The target is restriction endonuclease subunit S from the Terrabacteria group, possibly a single domain of it.

Target sequence: MATITFQIPDELALRLDPLKDELPQILMLGLREVEANPSNGFSGLTQILEFIASLPSPEEILALRLSDVLQAEIDTLLEKNRTEGLTPIEQRLWQQYEFVEHLVRIAKAQALLKLSEVA

Starting antibody Fv, with heavy and light chains each numbered sequentially: VH: QVQLVQSGAEVKKPGSSVKVSCKASGGIASSPYGVYSWVRQAPGQGLEWMGGIDLFDGETNYAQKFQGRVTITADESTSTAYMELSSLRSEDTAVYYCARNQFLIPFAVWGQGTTVTVSS VL: DIQMTQSPSSVSTSVGDRVTITCRASQDIYDHLAWYQQKPGKAPKLLIYDADSLQSGVPSRFSGSGSGTDFTLTISTLQPEDFATYYCQQDLSEPYTFGGGTKVDIK

Structure prediction before any mutation:
């Protein structure tokens, strides 16, 4: 159980007050909407996560690559950051990309250790 | 893009130490999931990996050639990595580069290099 | 340690020529191979990662191929700005190791 606190516009607060018991579900749905955008990085991240969930062999993990879709999504965020800066939603998306990258890096390190053991 | 800016050139005597800094800038560079590496290049020679640090857990790894002489550290509050090389010899004269991953692309971004000259 | 053997050590060539540089790893590195360009007095610049993926901002005349132990960098139509030294590097396992470099010079 965790508590987060942040400021919101008064109009939004009024709309959310009658729904406060449902706020966790509303936030979950909002997160899924952000993650499910078919024209951005969610499709590239989803493919990586599904791959990891398939319990691939060490060799398959080491062969995991940045897809063309994910590369395009990353390039878009980098260009926007250079020119306009990232919105809060885009900053969270960037953090999701970095977290997944960290998981893949750990997975590749573990895969390499398994392959270096005498079979 | 992330930029890596290194400290300036240094002239050192044999037996002394040098500490080179590598500061990352740009909003994306402040990630706690970065891996910094140090690579050197002697005059007219190729590239040689010295070691690196994983910011997530502070784990360091060094090439055996430098084990015991190199110390790599990072300061998360300033987004700065450091490499210290001790017991300097004339053959340590080189340009020292820092490099960082960007997502799944290792060594995607490089600093401008720091020239270290070791002479008597 | 994984040894990276790069050839040729140098090539003299002309603008417009096709240039091919090879790199061999002493053991299977799958596709964990990168190519860098370095001009005198400058830091290396990443061209190709994962053996054949073009880094953002790199011209399409650069391409990489290979897997396992044998890899190739190709410059399809050499431009004046492509005269430089090129390095391959394995990033599979520490210590990360570089090839000896290939100097591409004007003929």
């Amino acid at each position: 159980m965790a508590t987060i606190t942040f400021q919101i516009p008064d109009e939004l607060a009024l709309r959310l007050d009658p729904l406060k018991d449902e706020l966790p579900q509303i936030l979950m749905l909002g997160l899924r909407e952000v993650e499910a955008n078919p024209s951005n990085g969610f499709s590239g991240l989803t493919q990586i996560l599904e791959f990891i969930a398939s319990l691939p062999s060490p060799e398959e993990i080491l062969a995991l690559r940045l897809s063309d879709v994910l590369q395009a999504e990353i390039d878009t965020l980098l260009e926007k950051n250079r020119t306009e800066g990232l919105t809060p939603i885009e900053q969270r998306l960037w953090q999701q990309y970095e977290f997944v990258e960290h998981l893949v890096r750990i997975a590749k390190a573990q895969a390499l250790l398994k392959l270096s053991e005498v079979a | 893009q992330v930029q890596l800016v290194q400290s300036g050139a240094e002239v050192k005597k044999p037996g002394s130490s040098v500490k080179v800094s590598c500061k990352a800038s740009g909003g994306i560079a402040s990630s706690p999931y970065g891996v910094y590496s140090w690579v050197r290049q002697a005059p007219g020679q190729g590239l040689e990996w010295m070691g690196g640090i994983d910011l997530f857990d502070g784990e360091t790894n060094y090439a055996q050639k430098f084990q015991g002489r190199v110390t790599i550290t990072a300061d998360e509050s300033t987004s700065t990595a450091y490499m210290e090389l001790s017991s300097l010899r004339s053959e340590d004269t080189a340009v020292y580069y820092c490099a960082r991953n960007q997502f799944l692309i290792p060594f995607a971004v490089w600093g401008q290099g720091t020239t270290v000259t070791v002479s008597s | 340690d994984i040894q990276m053997t790069q050839s040729p050590s140098s090539v003299s060539t002309s603008v417009g020529d096709r240039v091919t540089i090879t790199c061999r790893a002493s053991q299977d590195i799958y596709d964990h191979l990168a190519w860098y360009q370095q001009k005198p007095g400058k830091a290396p610049k990443l061209l190709i990662y994962d053996a054949d993926s073009l880094q953002s901002g790199v011209p399409s005349r650069f391409s990489g191929s290979g897997s396992g132990t044998d890899f190739t960098l190709t410059i399809s139509t050499l431009q004046p700005e492509d005269f430089a030294t090129y390095y391959c590097q394995q990033d599979l396992s520490e210590p990360y190791t570089f090839g000896g470099g290939t100097k591409v010079d004007i003929k």

Every structure and binding effect described here is a computed prediction rather than a measurement.

Are heavy S31M, light Y49W and light D50T together harmful or helpful to the complex?

Result: Neither; predicted binding is about level with the starting design, which remains the baseline. Heavy Met31 in CDR-H1 loses serine's hydrogen bond to target Glu98. Light Trp49, in the framework, still rests on target Leu66 but gives up the hydrogen bond to Gln71. Light Thr50 in CDR-L2 keeps a backbone hydrogen bond to target Arg65 and adds another hydrogen bond to it, perhaps offsetting those losses.

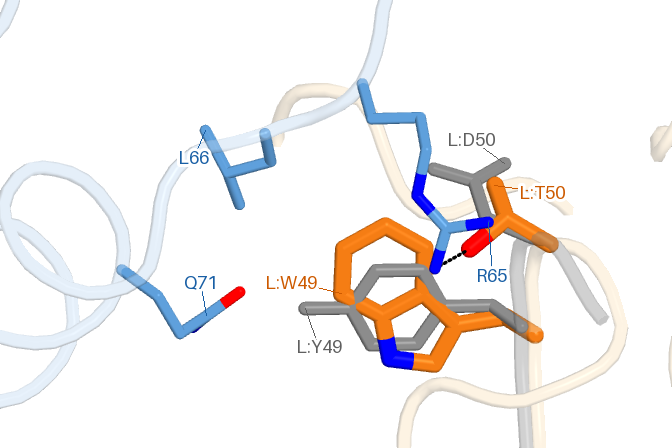
Light Y49W and D50T beside target Arg65, Leu66 and Gln71, with old side chains gray, new ones orange and target residues blue. Only one of the repeated predictions is pictured each time, with dashes for its possible hydrogen bonds; the discussion ignores those that don't recur across predictions.

Would heavy Y33V, light D50Y and light S56A be a favourable change for binding?

Result: The prediction is neutral, and the baseline stays. Heavy Tyr33 in CDR-H1 spans Glu98, Phe99 and His102 on a target helix, whereas the smaller valine reaches only Glu98. Light Tyr50 meets target Arg65 much as aspartate does, and light Ala56 drops a marginal contact with target Asp75. Heavy Leu104 gains packing on target Leu66, which may compensate.

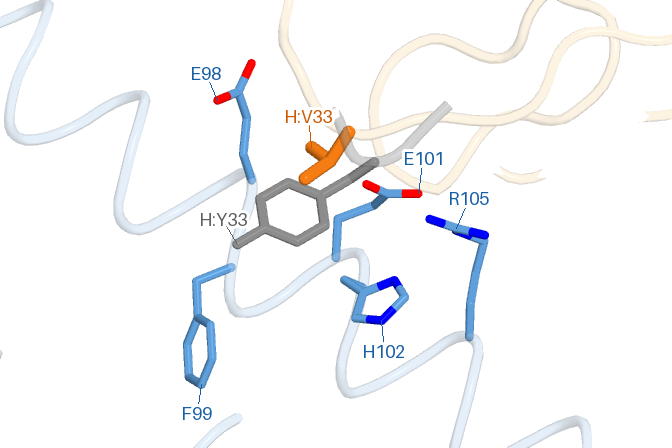
Heavy Y33V with target Glu98, Phe99, Glu101, His102 and Arg105.

What happens to binding with heavy S31T, heavy F56N and light D50G?

Result: Predicted binding is roughly unchanged, so none is kept. Heavy Thr31 packs against target Glu98 instead of hydrogen bonding. In CDR-H2, heavy Asn56 preserves phenylalanine's contact with target His102 and adds a hydrogen bond. Light Gly50, lacking a side chain, only grazes target Arg65. Elsewhere, light His32 gains a hydrogen bond to target Lys108, while heavy Ile28 leaves target Asn81.

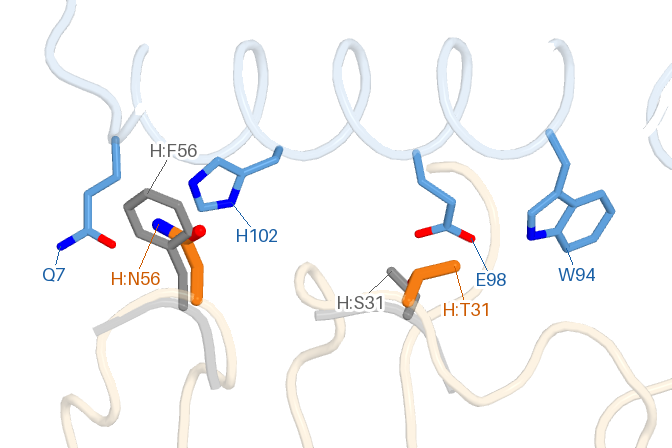
Heavy F56N and S31T with target Gln7, Trp94, Glu98 and His102.

True or false: compared with the baseline, light S53T changes binding very little.

Result: True, as modelled, and the serine stays. Light Ser53 in CDR-L2 hydrogen bonds to target Arg65, while threonine hardly reaches it. The bond may be dispensable because light Asp31 and Asp52 already form salt bridges with that arginine.

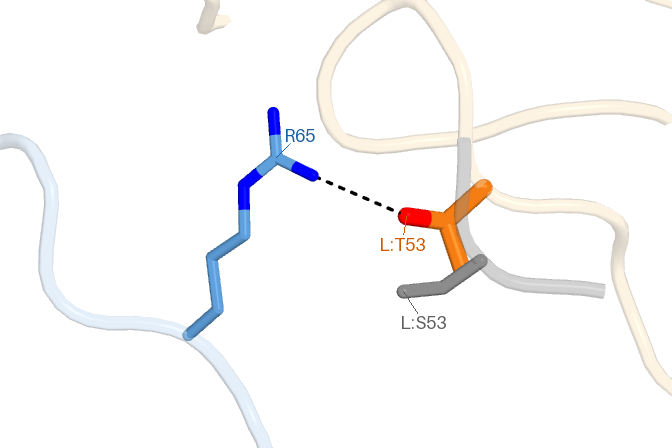
Light S53T beside target Arg65.

Does light L92I harm or help the complex?

Result: Neither, in the prediction, so the baseline stands. Light Leu92 in CDR-L3 lies against target Leu62 and Leu112. Isoleucine, equally large and hydrophobic but branched nearer the backbone, retains only Leu112, apparently at little cost.

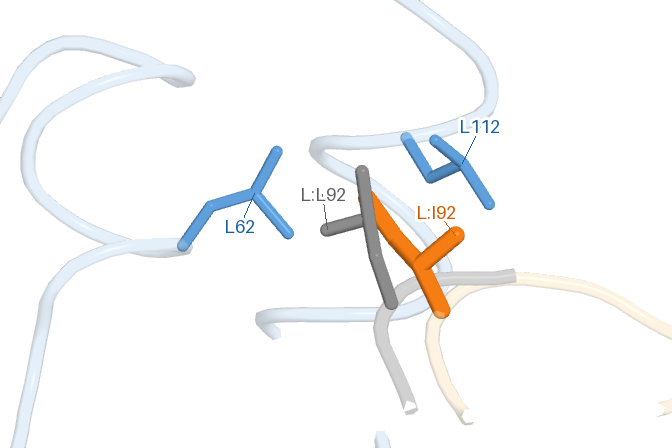
Light L92I with target Leu62 and Leu112.

Is light D50M a favourable change for binding?

Result: Yes, it is predicted to be favourable, and this candidate becomes the baseline. Methionine keeps aspartate's packing and backbone hydrogen bond with target Arg65 and extends to Ala63. New backbone hydrogen bonds also link heavy Gly26 to target Asn81 and heavy Phe103 to target Glu101. Threonine, tyrosine and glycine bring no gain here, albeit in combinations, so methionine's flexible, nonpolar reach probably matters more than removal of the charge.

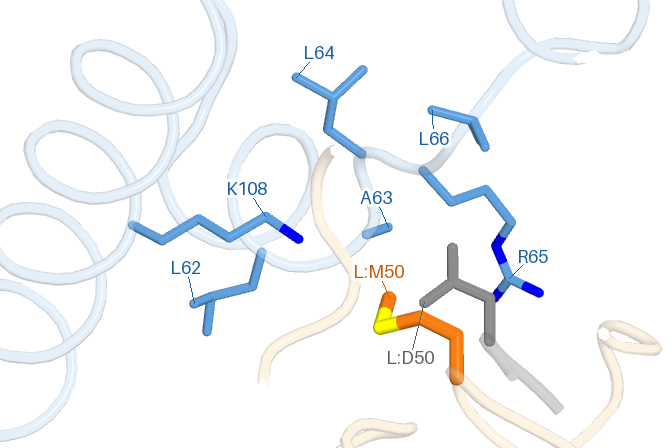
Light D50M with target Leu62, Ala63, Leu64, Arg65, Leu66 and Lys108.

What happens to binding if we go with heavy A29L, heavy I105N and light Y30L?

Result: Predicted binding gets weaker, and the candidate is dropped. Heavy position 29 makes no lasting target contact either way, and heavy Asn105 in CDR-H3 loses isoleucine's faint touch on target Glu101. Light Tyr30 in CDR-L1 covers target Leu62 and Leu115, but leucine reaches only Leu62. The backbone bonds and the target Ala63 contact that accompany light D50M also disappear. No single mutation can be assigned the blame.

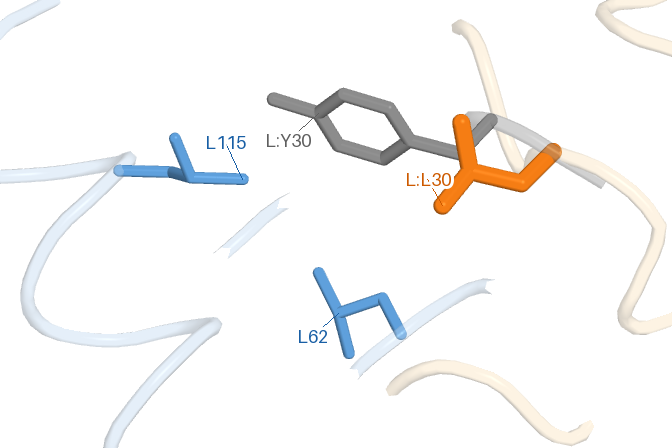
Light Y30L with target Leu62 and Leu115.

True or false: heavy L104M makes little difference to binding.

Result: True; the computed effect is neutral and the baseline is unchanged. Heavy Leu104 in CDR-H3 packs against target Leu66, Glu101 and Val104, with a backbone hydrogen bond to Glu101. Methionine still touches Glu101 but shifts toward target Leu64 and Arg65, and the backbone bonds from heavy positions 103 and 104 lapse. This looks like an even exchange of contacts.

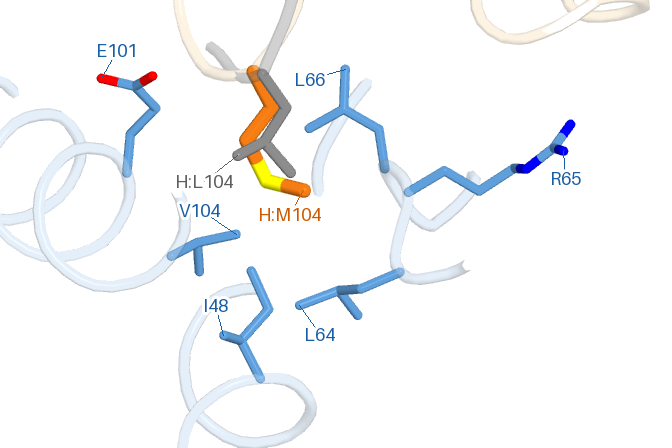
Heavy L104M with target Ile48, Leu64, Arg65, Leu66, Glu101 and Val104.

Are heavy D54Y, F103K and L104M together harmful or helpful?

Result: Helpful, according to the prediction, and all three enter the baseline. In CDR-H2, heavy Tyr54 lies against target Arg105, which aspartate only brushes in the previous baseline. In CDR-H3, heavy Lys103 keeps phenylalanine's packing on target Leu66 and Ile74, adds a salt bridge to Asp75, and makes a backbone hydrogen bond to Tyr97 instead of Glu101. Lysine plausibly suits this spot because its hydrocarbon stem covers nonpolar surface while its charged tip reaches the acid. Heavy Met104 reproduces leucine's contacts. This candidate alone cannot apportion the credit.

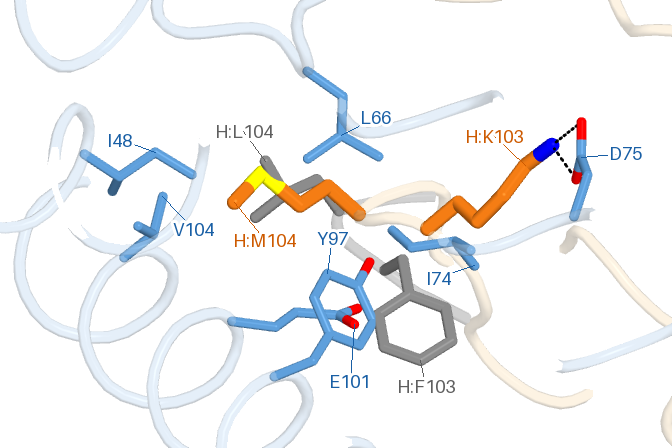
Heavy F103K and L104M with target Ile48, Leu66, Ile74, Asp75, Tyr97, Glu101 and Val104.

On this baseline, is light L92I favourable?

Result: It is predicted to be neither favourable nor harmful, and leucine is retained. Isoleucine again holds target Leu112 and releases Leu62, suggesting that this particular contact with Leu62 contributes little.

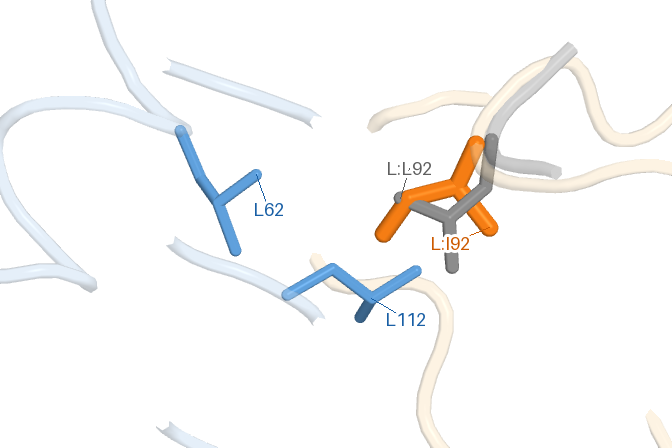
Light L92I beside target Leu62 and Leu112.

What happens to binding with light L92F?

Result: Modelled binding weakens, so the mutation is discarded. Phenylalanine touches target Leu62 and Leu112 just as leucine does, and light Ser93 gains contact with Leu112. The contacts do not explain the decline; a rigid ring may simply fit less comfortably than leucine or isoleucine.

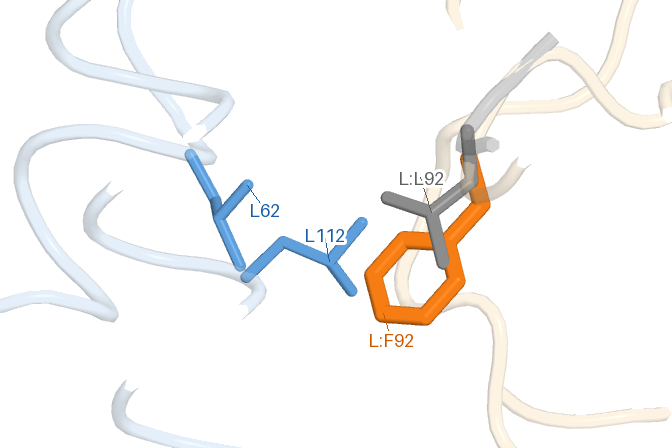
Light L92F with target Leu62 and Leu112.

True or false: compared with the baseline, heavy K103F changes binding very little.

Result: False; predicted binding deteriorates, and lysine stays. The ring packs broadly against target Leu66, Leu70, Ile74, Tyr97 and Glu101, but forfeits the Asp75 salt bridge and the backbone bond to Tyr97. Heavy Met104 also loses its backbone bond to target Glu101. This isolated reversal supports a real contribution from lysine, whose polar interactions seem worth more than extra packing.

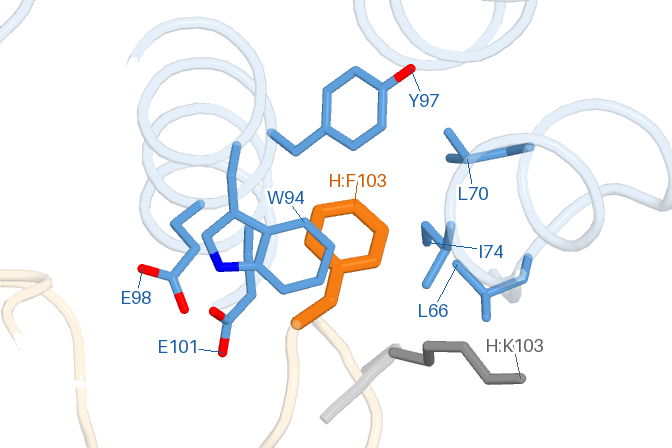
Heavy K103F with target Leu66, Leu70, Ile74, Trp94, Tyr97, Glu98 and Glu101.

Do heavy G26L and D57E harm or help the complex?

Result: They are predicted to help, and both join the baseline. In CDR-H1, heavy Leu26 makes a backbone hydrogen bond to target Asn81, which glycine only skims in the preceding baseline; leucine may steady the loop. In CDR-H2, heavy Asp57 has no stable target contact, whereas glutamate, one carbon longer, forms a salt bridge with target Arg105. Either or both could account for the gain.

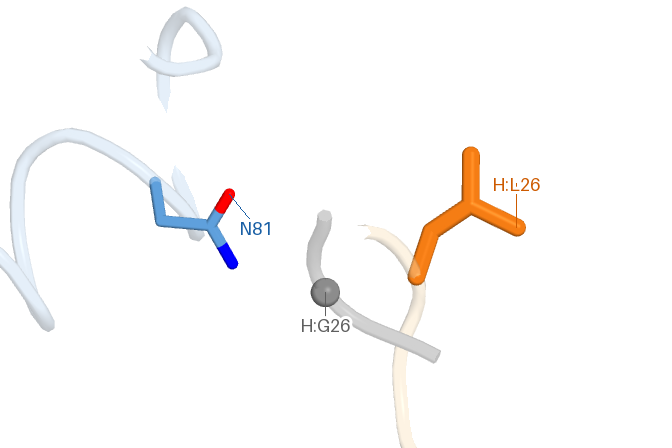
Heavy G26L beside target Asn81.

With those mutations in place, is heavy K103F favourable?

Result: No, it is strongly unfavourable in the prediction and is rejected. Phenylalanine again trades the bonds to target Asp75 and Tyr97 for wider packing. Heavy Met104 also slips off target Glu101 toward Leu64 and Arg65, suggesting that lysine helps position its neighbour.

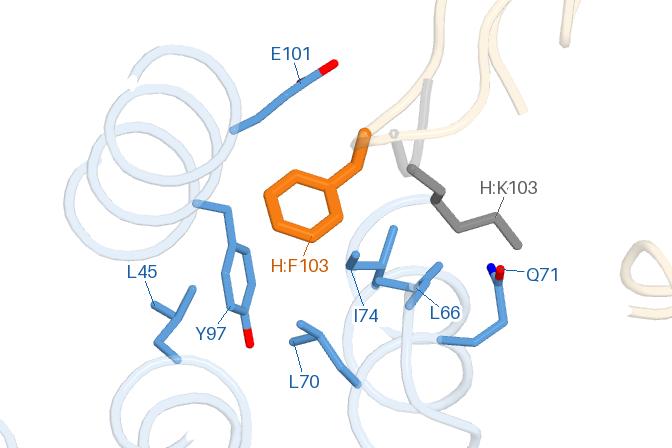
Heavy K103F with target Leu45, Leu66, Leu70, Gln71, Ile74, Tyr97 and Glu101.

What happens to binding if heavy F56Y accompanies heavy K103F?

Result: Predicted binding gets much weaker, and the baseline holds. Heavy Tyr56 rests on target His102 as phenylalanine does, with no new bond from its hydroxyl. Heavy Phe103 spreads as far as target Glu98 and makes a backbone bond to Glu101, yet lacks the Asp75 salt bridge. K103F alone causes a similarly large drop, making it the likely cause.

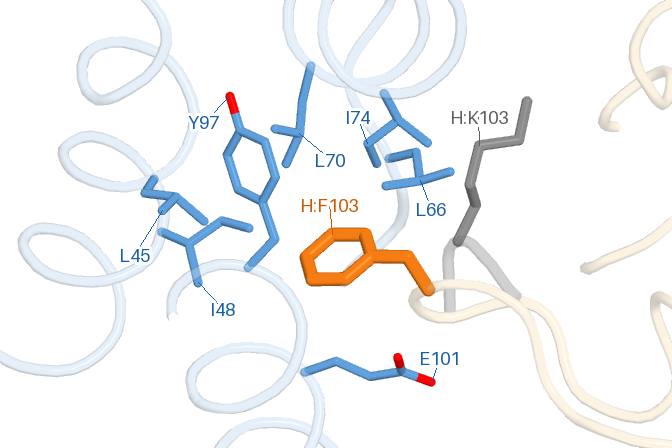
Heavy K103F with target Leu45, Ile48, Leu66, Leu70, Ile74, Tyr97 and Glu101.

True or false: heavy Y54E with heavy K103F leaves binding nearly unchanged.

Result: False; computed binding deteriorates, and neither is adopted. Heavy Glu54 scarcely meets target Arg105, against which tyrosine packs, and heavy Glu57 loses its salt bridge there, perhaps because the nearby acids repel. Heavy Phe103 reaches target Ile48 but again cannot pair with Asp75. Heavy Tyr33 gains a backbone bond to target Arg105, though the contacts do not clearly explain why the decline is smaller than with K103F alone.

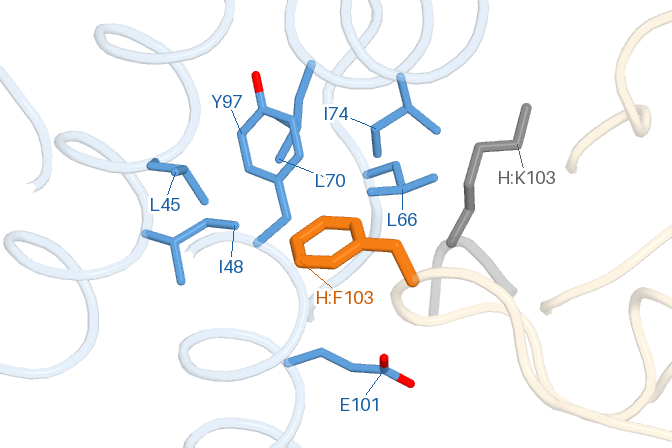
Heavy K103F among target Leu45, Ile48, Leu66, Leu70, Ile74, Tyr97 and Glu101.

The best design overall carries heavy G26L, D54Y, D57E, F103K and L104M with light D50M. It is predicted to bind far better than the starting design, with a confidently modelled interface.

Final sequence: VH: QVQLVQSGAEVKKPGSSVKVSCKASLGIASSPYGVYSWVRQAPGQGLEWMGGIYLFEGETNYAQKFQGRVTITADESTSTAYMELSSLRSEDTAVYYCARNQKMIPFAVWGQGTTVTVSS VL: DIQMTQSPSSVSTSVGDRVTITCRASQDIYDHLAWYQQKPGKAPKLLIYMADSLQSGVPSRFSGSGSGTDFTLTISTLQPEDFATYYCQQDLSEPYTFGGGTKVDIK

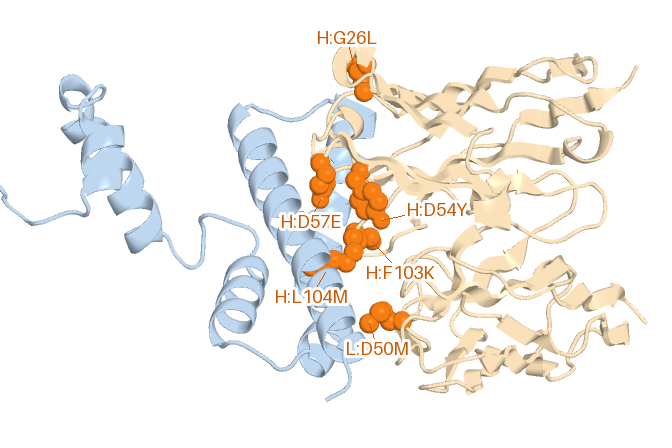
The whole final complex, with the target pale blue, the binder pale orange and side chains that differ from the start shown as orange spheres.

The predictions most clearly favour lysine at heavy 103, lying across target Leu66 and Ile74 and pairing with Asp75, beside leucine or methionine at heavy 104. At target Arg105 they favour tyrosine at heavy 54 and glutamate at heavy 57, with heavy Leu26 bonding through its backbone to target Asn81, although these gains come only in combinations. Heavy Tyr33 and Phe56 cover the target helix around His102, and heavy Ser31, Arg100 and Asn101 supply polar partners for target Glu98 and Glu101.

On the light chain, the predictions favour flexible, nonpolar methionine at 50 against target Ala63 and Arg65, with Asp31 and Asp52 answering the arginine's charge. The target's patch of Leu62, Leu112 and Leu115 suits light Tyr30 and an aliphatic residue at light 92. Avoid phenylalanine at heavy 103 or light 92: at both positions, the ring keeps or widens the packing yet weakens predicted binding.